# Nanobody variants against a Micrococcaceae addiction module protein

Target, an addiction module protein from Micrococcaceae (possibly a single domain): MNSSKLNHYLNDPRGPEEVLPILTAEDLANLLDALYRNLDTPEPEFGAQAWYEMAVEESCRRSAASPDGAAHGVA

Starting nanobody (VHH), numbered sequentially along the chain: EVQLVESGGGVVQPGGSLRLSCAASGFNLNVVRLYWYRQAAGIERELIASIRISGVTDYVDSVKGRFTISRDNSENTMYLQMNSLRAEDTGLYYCAADRFRQGGKLVYWGQGTLVTVSS

Co-folded model of the target and the binder:
Amino acid sequence: MNSSKLNHYLNDPRGPEEVLPILTAEDLANLLDALYRNLDTPEPEFGAQAWYEMAVEESCRRSAASPDGAAHGVA
Amino acid sequence: EVQLVESGGGVVQPGGSLRLSCAASGFNLNVVRLYWYRQAAGIERELIASIRISGVTDYVDSVKGRFTISRDNSENTMYLQMNSLRAEDTGLYYCAADRFRQGGKLVYWGQGTLVTVSS
Repeated sequence: MNSSKLNHYLNDPRGPEEVLPILTAEDLANLLDALYRNLDTPEPEFGAQAWYEMAVEESCRRSAASPDGAAHGVA
Repeated sequence: EVQLVESGGGVVQPGGSLRLSCAASGFNLNVVRLYWYRQAAGIERELIASIRISGVTDYVDSVKGRFTISRDNSENTMYLQMNSLRAEDTGLYYCAADRFRQGGKLVYWGQGTLVTVSS
């Protein structure tokens, strides 16, 4: 995911609470990786930390809802 | 407590195969970047393979085509399949993970598992 696509999410007027639950697993993983890469720069985008934390929480929530019910230590 | 525990190391002949495991506890592997490093005696620890949160993998040239990194989120475990092993692959193999928290990047390391390739 390039920086242009990341900024589209960061500027979505719905915000992370509305956007994250409706993403596909693939889009969520790609967004998480893009947020990680942005935070790993000298000047992260405004809002990247908050989106990252909420994307981690969403990914963990989906893992806990796995069909075999197995949850591995939640971070 | 966050832990990474490697296993699967051992003694193998040149041309042989080994599968290393890195079991995680205290966090989910699907929200971190994951790495395999190795360290031969008298040499700096060397990154050899990585897997991004997205699932994209990367390898150093010396292991490309012989080693495969993978992860199984349901078992919360990362693997390194090592084929066509050479004497030069001998060393202590570490798994590592990183994530962001308030205050910056946090890196977690395993204890290492020894791989010896000898005839």

All structures and outcomes below are computed predictions, and none has been tested in the laboratory.

## 1. S54->K

The S54->K variant's predicted affinity for the target decreases relative to the starting design. Binder S54, in CDR2, rests against target D33, and with lysine there the nanobody has no reliable modeled position on the target. Lysine could in principle pair with that aspartate, but its long side chain may not fit where serine does. The starting design remains the template, the best design so far and the basis for the next mutation.

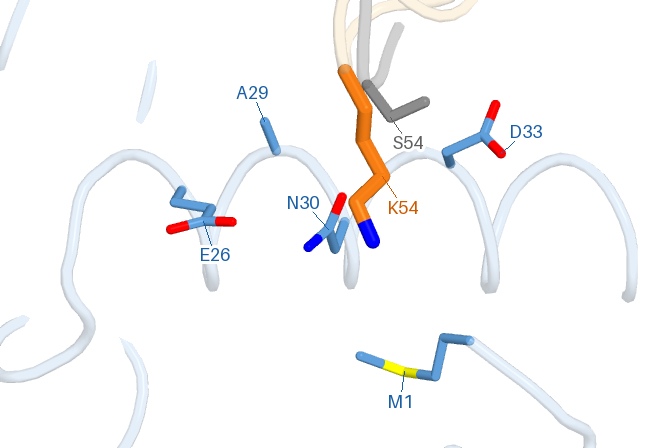
S54->K laid onto the template's pose, with the old side chain in gray, the new one in orange, and target M1, E26, A29, N30 and D33 in blue. Throughout, dashed lines are the polar contacts of just the one model drawn; the description keeps to bonds found in a majority of the models.

## 2. R33->M

With R33->M, the binder is predicted to hold the target more tightly. In CDR1, binder R33 forms a salt bridge with target D33 and lies against target Y36, but it also brings a positive charge close to target R37. Methionine keeps the Y36 contact without that charge, and binder R52 takes over the salt bridge. Relief of repulsion probably explains the gain, which comes even though binder N28 draws back from target C60. This design becomes the template.

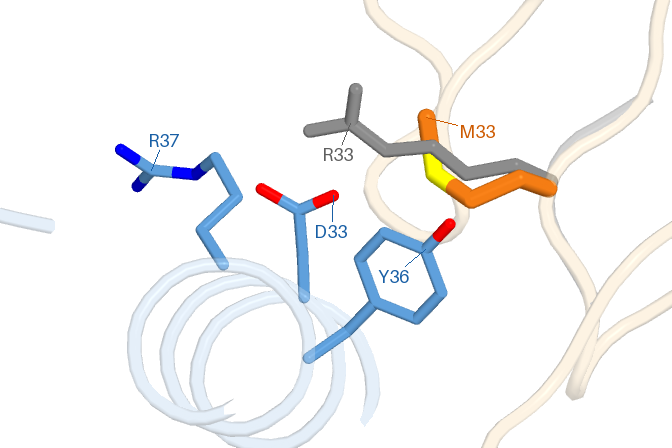
R33->M beside target D33, Y36 and R37.

## 3. M33->Y

The modeled complex suggests that M33->Y loosens binding compared with the template. Tyrosine still meets target Y36, and it adds packing and a hydrogen bond with target D33. However, binder R52 loses its salt bridge to the same aspartate. A rigid ring may suit this spot less well than flexible methionine, gaining its own contacts at a neighbor's expense. The template keeps M33.

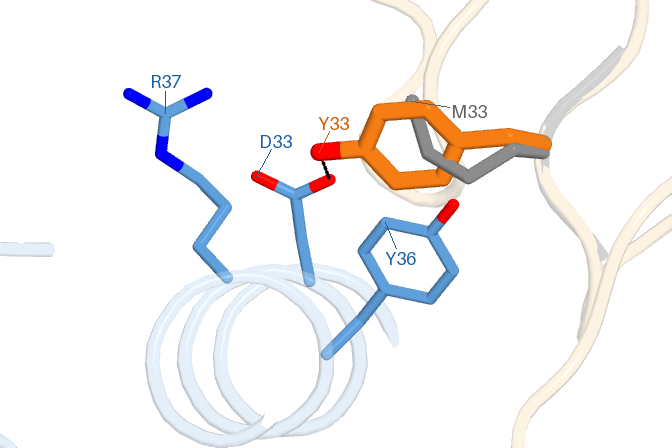
M33->Y with target D33, Y36 and R37.

## 4. N28->P

If the binder undergoes N28->P, its complex with the target is expected to form more readily. Binder N28, in CDR1, only grazes target C60, S63 and H72. Proline settles against C60, on a target helix, and the nanobody shifts its position. Its ring offers a compact nonpolar surface and restricts the backbone, and either property could help seat the loop. P28 joins M33 in the template.

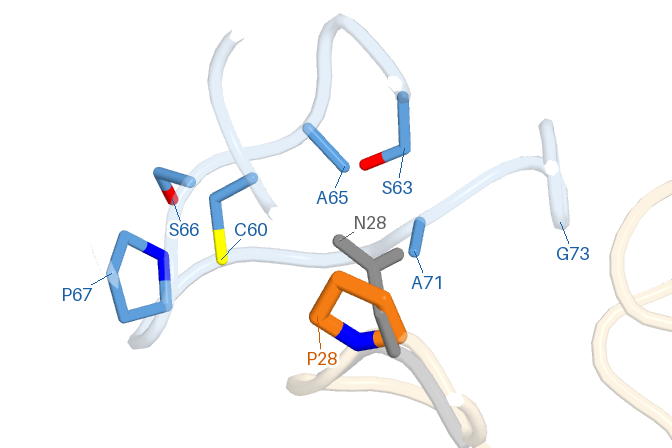
N28->P near target C60, S63 and residues that follow them, including A65 and P67.

## 5. G26->N

Variant G26->N is predicted to roughly preserve affinity. Neither glycine nor asparagine at this CDR1 position makes a lasting contact with the target. The binding geometry moves, but the added amide finds no steady partner, which fits a position outside the working interface. The template retains G26.

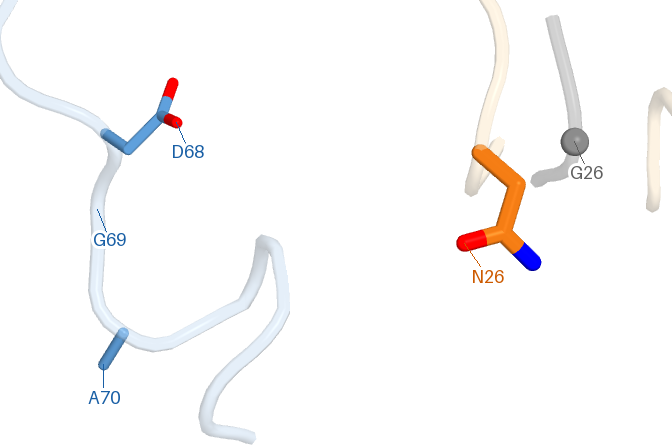
G26->N with target D68, G69 and A70.

## 6. Y35->N and F100->R

When it comes to Y35->N with F100->R, predicted binding gets much worse. In the template, binder Y35 in CDR1 only brushes target Y36. Binder F100, in CDR3, nestles among target Y36, L39, D40 and Y52, and its backbone hydrogen-bonds to Y52. The double mutant cannot be placed on the target with confidence.

Putting a charged side chain into a largely aromatic and aliphatic patch is a plausible cause, even with target D40 nearby. Because the mutations come together, their separate effects are unknown. Neither is kept.

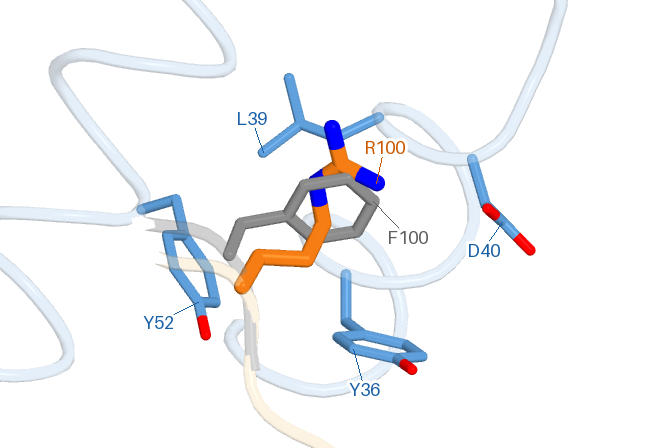
F100->R among target Y36, L39, D40 and Y52.

## 7. F100->L

The F100->L variant's computed affinity falls. Leucine preserves the contacts with target Y36, L39 and Y52 and the backbone hydrogen bond, but it no longer packs against target D40. The nanobody shifts, and binder R52 loses its packing against target D33. Hydrophobic character alone seems insufficient here: phenylalanine's broad, flat ring probably fills the space by the two target tyrosines more completely. F100 stays.

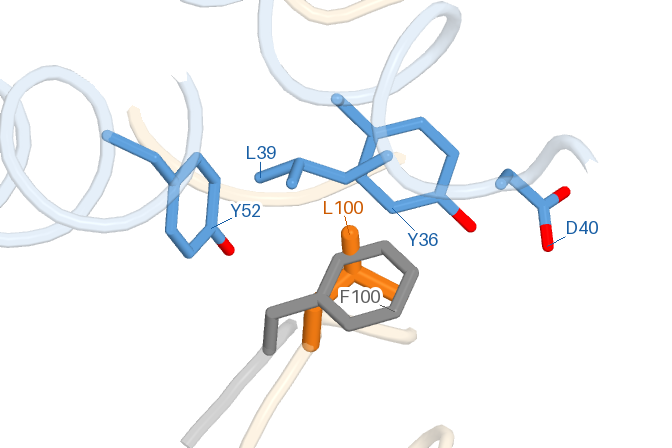
F100->L with target Y36, L39, D40 and Y52.

## 8. R99->E

With R99->E, the modeled binder appears to hold the target less tightly. Both arginine and glutamate at this CDR3 position make only glancing contact with target Y36 and Y52, so the direct contacts do not explain the loss. The binder does move, and the charge reversal might alter the loop or be unfavorable near a target that is acidic overall. The template keeps R99.

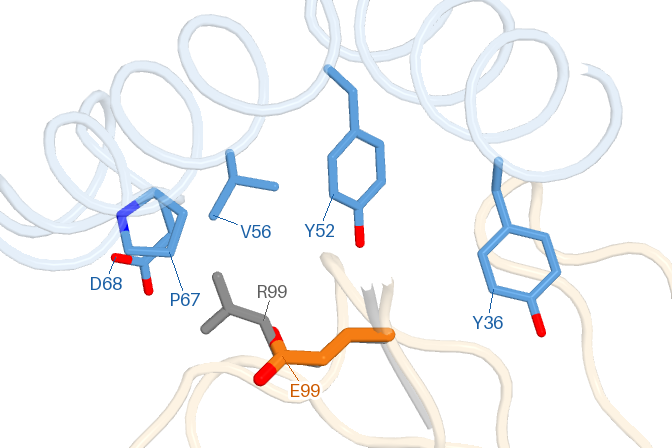
R99->E with target Y36, Y52, V56, P67 and D68.

## 9. F100->V

Modeling suggests that F100->V greatly loosens binding relative to the template. Phenylalanine spans target Y36, L39, D40 and Y52, whereas the valine design has no dependable bound arrangement. Valine is short and branches next to the backbone, so it probably cannot reach across this patch. The order of phenylalanine, then leucine, then valine points to a need for a large nonpolar side chain. The mutation is dropped.

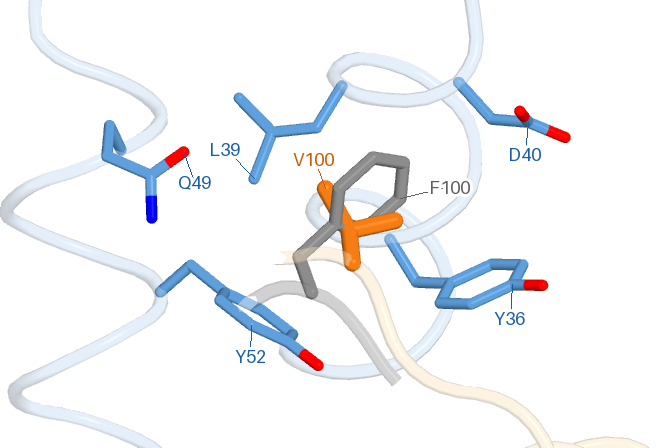
F100->V beside target Y36, L39, D40, Q49 and Y52.

## 10. R101->K and G103->T

If the binder takes on R101->K and G103->T, the complex is predicted to form less readily. Neither CDR3 position has a persistent target contact in the template. Afterward, binder K101 just reaches target Q49, and binder T103 still has no steady partner.

These contacts leave the decline unexplained. Replacing glycine with a branched residue could restrict the shape of the loop, but this design does not separate that from the lysine's effect. The template is unchanged.

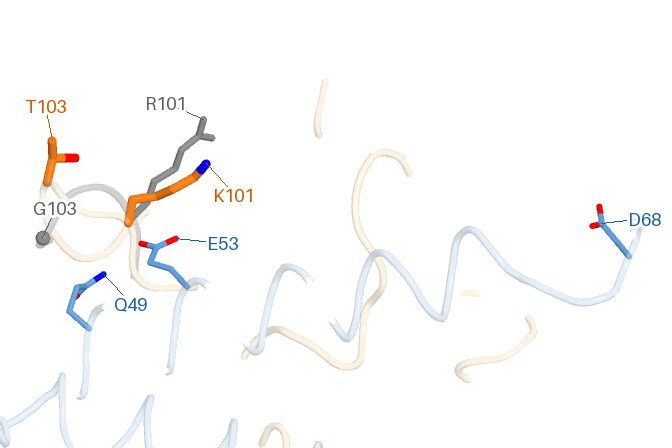
R101->K and G103->T with target Q49, E53 and D68.

## 11. D98->S

Variant D98->S is computed to be affinity-lowering. Binder D98, in CDR3, both hydrogen-bonds to target Y36 and lies against it. Serine retains the hydrogen bond but gives up the packing, along with the negative charge. A hydrogen bond alone therefore seems to be only part of what aspartate supplies. D98 is retained.

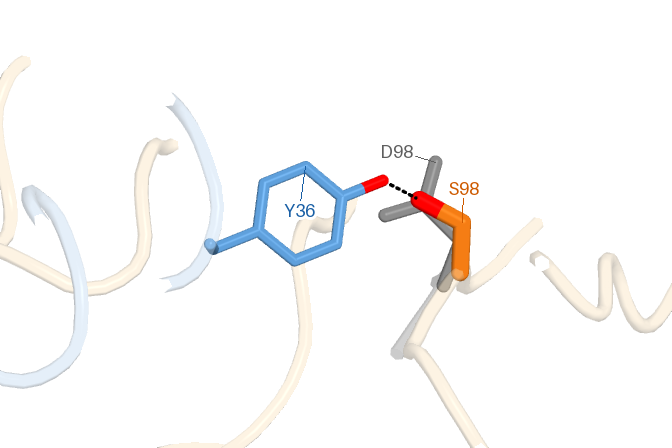
D98->S next to target Y36.

## 12. K105->R

As for K105->R, modeled binding gets far worse. Binder K105, in CDR3, forms a salt bridge with target D40. Arginine carries the same charge, yet it only skims target Y36 and D40, the salt bridge disappears, and the nanobody shifts. Its longer side chain and wide guanidinium group may be unable to adopt the geometry that lysine's compact amine allows. K105 stays in the template.

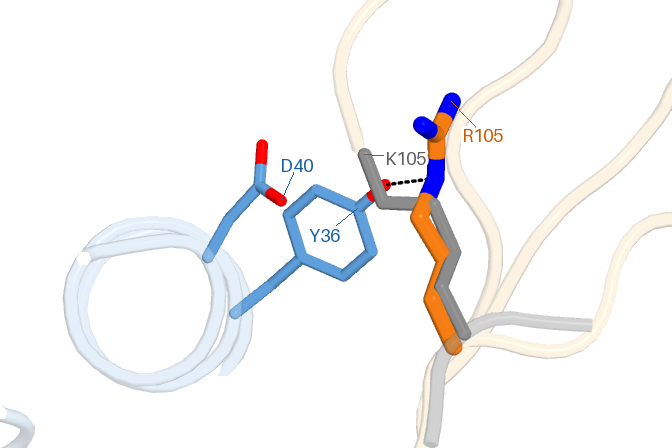
K105->R with target Y36 and D40.

## 13. D98->Y

The D98->Y variant's predicted affinity drops sharply. Where aspartate gives a hydrogen bond and close packing with target Y36, tyrosine leaves the binder without a well-defined position on the target. The large ring may crowd Y36, which binder M33 and F100 also contact. Together with the serine result, this suggests a site that is particular about size and perhaps charge. The mutation is not carried forward.

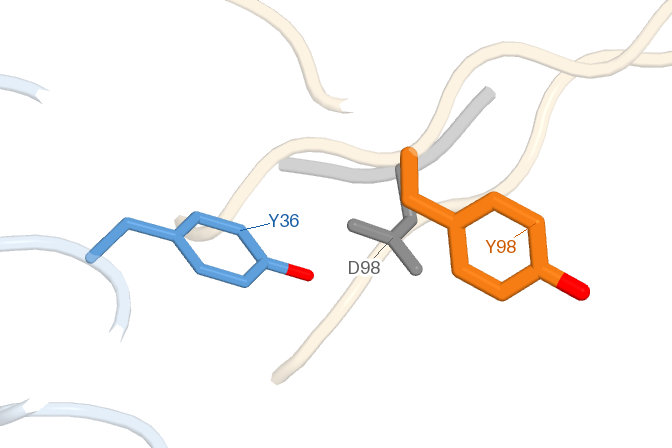
D98->Y beside target Y36.

## 14. R52->T and R101->S

With R52->T and R101->S, the binder is predicted to grip the target much more tightly. Binder R52, in CDR2, lies against target D33 and forms a salt bridge with it, but sits close to the like charge of target R37. Threonine keeps the packing, replaces the salt bridge with a hydrogen bond and removes that repulsion. In CDR3, binder R101 has no stable contact, and S101 touches target Q49 only lightly.

The nanobody also repositions. Binder N30 gains hydrogen bonds to target S63 and the backbone of target S59, and binder M33 now meets target D33. In exchange, binder V31 loses its packing with target L32, as does binder I53 with target D33 and Y36.

Removing an arginine near target R37 echoes design 2 and is a plausible explanation, but neither mutation is tested alone, so the gain belongs to the pair. Both enter the template.

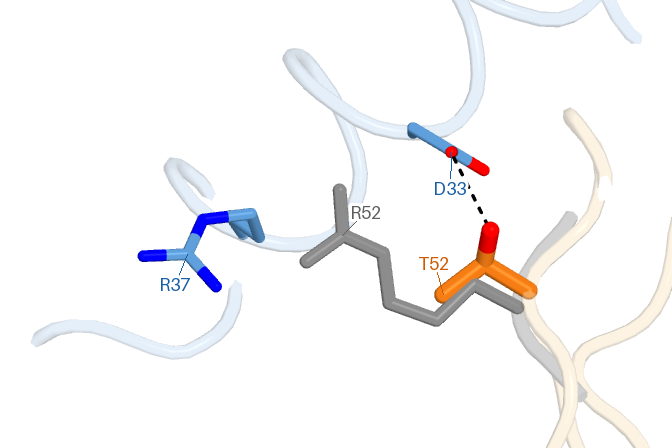
R52->T with target D33 and R37.

## 15. D98->T

The modeled complex indicates that D98->T weakens binding against the new template. Threonine keeps both the hydrogen bond and the packing with target Y36. The losses are hydrogen bonds elsewhere: binder N30 to the backbone of target S59, binder S54 to target N30, and binder K105 to target Y36. Aspartate's shape or charge may help align the wider interface, which would also fit the serine and tyrosine results. D98 remains.

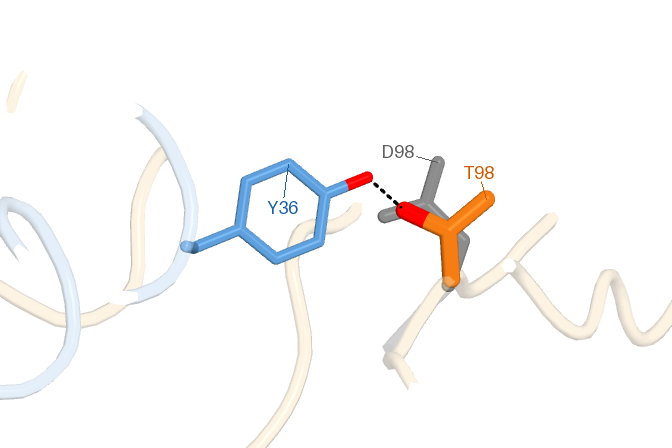
D98->T next to target Y36.

## 16. S54->Y

If the binder undergoes S54->Y, the complex is expected to form less readily. In this template, binder S54 sits against target A29 and N30 and hydrogen-bonds to target N30 and D33. Tyrosine keeps the position's backbone hydrogen bond to D33, packs more widely and reaches target E26 with a new hydrogen bond.

However, serine's side-chain hydrogen bonds are gone, as is the bond from binder N30 to the backbone of target S59. As with lysine in design 1, a larger residue seems a poor substitute for a small hydroxyl close to the helix. The template keeps S54.

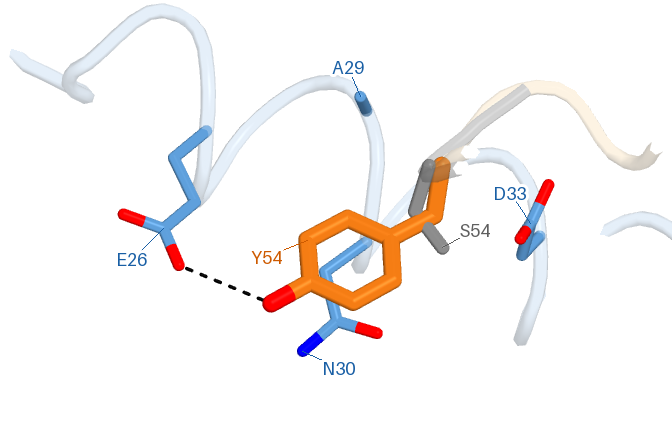
S54->Y among target E26, A29, N30 and D33.

## 17. M33->D and S101->D

The variant with M33->D and S101->D is predicted to be strongly affinity-lowering. In the template, binder M33 rests on target D33 and Y36, while binder S101 has only marginal contact with target Q49. With both aspartates, no convincing complex emerges.

Aspartate at binder position 33 would remove nonpolar packing and face the negative charge of target D33, a likely penalty. The contribution of S101->D cannot be separated from it, and neither mutation is kept.

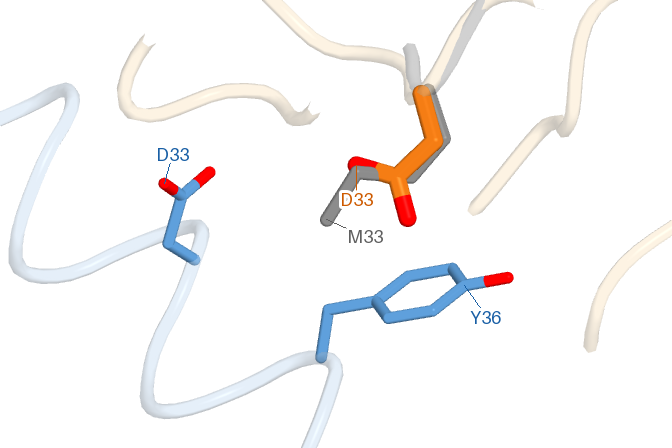
M33->D laid onto the template's pose, with target D33 and Y36.

## The resulting design and what the target favors

Design 14 ranks highest in the series. It carries N28->P, R33->M, R52->T and R101->S, has a confidently modeled interface, and is predicted to bind far better than the starting nanobody.

Its sequence: EVQLVESGGGVVQPGGSLRLSCAASGFPLNVVMLYWYRQAAGIERELIASITISGVTDYVDSVKGRFTISRDNSENTMYLQMNSLRAEDTGLYYCAADRFSQGGKLVYWGQGTLVTVSS

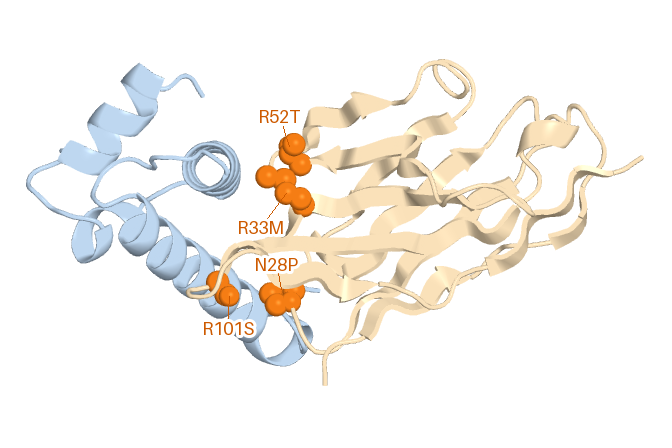
The whole final complex, with the target in pale blue, the binder in pale orange, and the side chains that differ from the start as orange spheres.

The predictions favor a binder whose CDR3 fits closely around target Y36, L39, D40 and Y52. That means a large aromatic residue at binder position 100, aspartate at 98 to engage target Y36, and lysine at 105 to pair with target D40 and hydrogen-bond to Y36. Even the conservative F100->L and K105->R lower predicted affinity. Binder Y35 also hydrogen-bonds to target Y36 in the final model, though it is never varied alone.

Around target D33 and R37, the predictions favor uncharged side chains: flexible, nonpolar methionine at binder position 33, and small hydroxyl residues at 52 and 54. The support for T52 comes only in combination with S101. Near target S59, C60 and S63, proline is preferred to asparagine at binder position 28, and binder N30 supplies hydrogen bonds.

The modeled results argue against positive charge beside target R37, bulky residues at binder positions 54 and 98, a smaller side chain at 100, and glutamate at 99. Negative charge facing target D33 is probably unfavorable too. They also argue against larger side chains that add contacts of their own while displacing the salt bridges and hydrogen bonds already in place.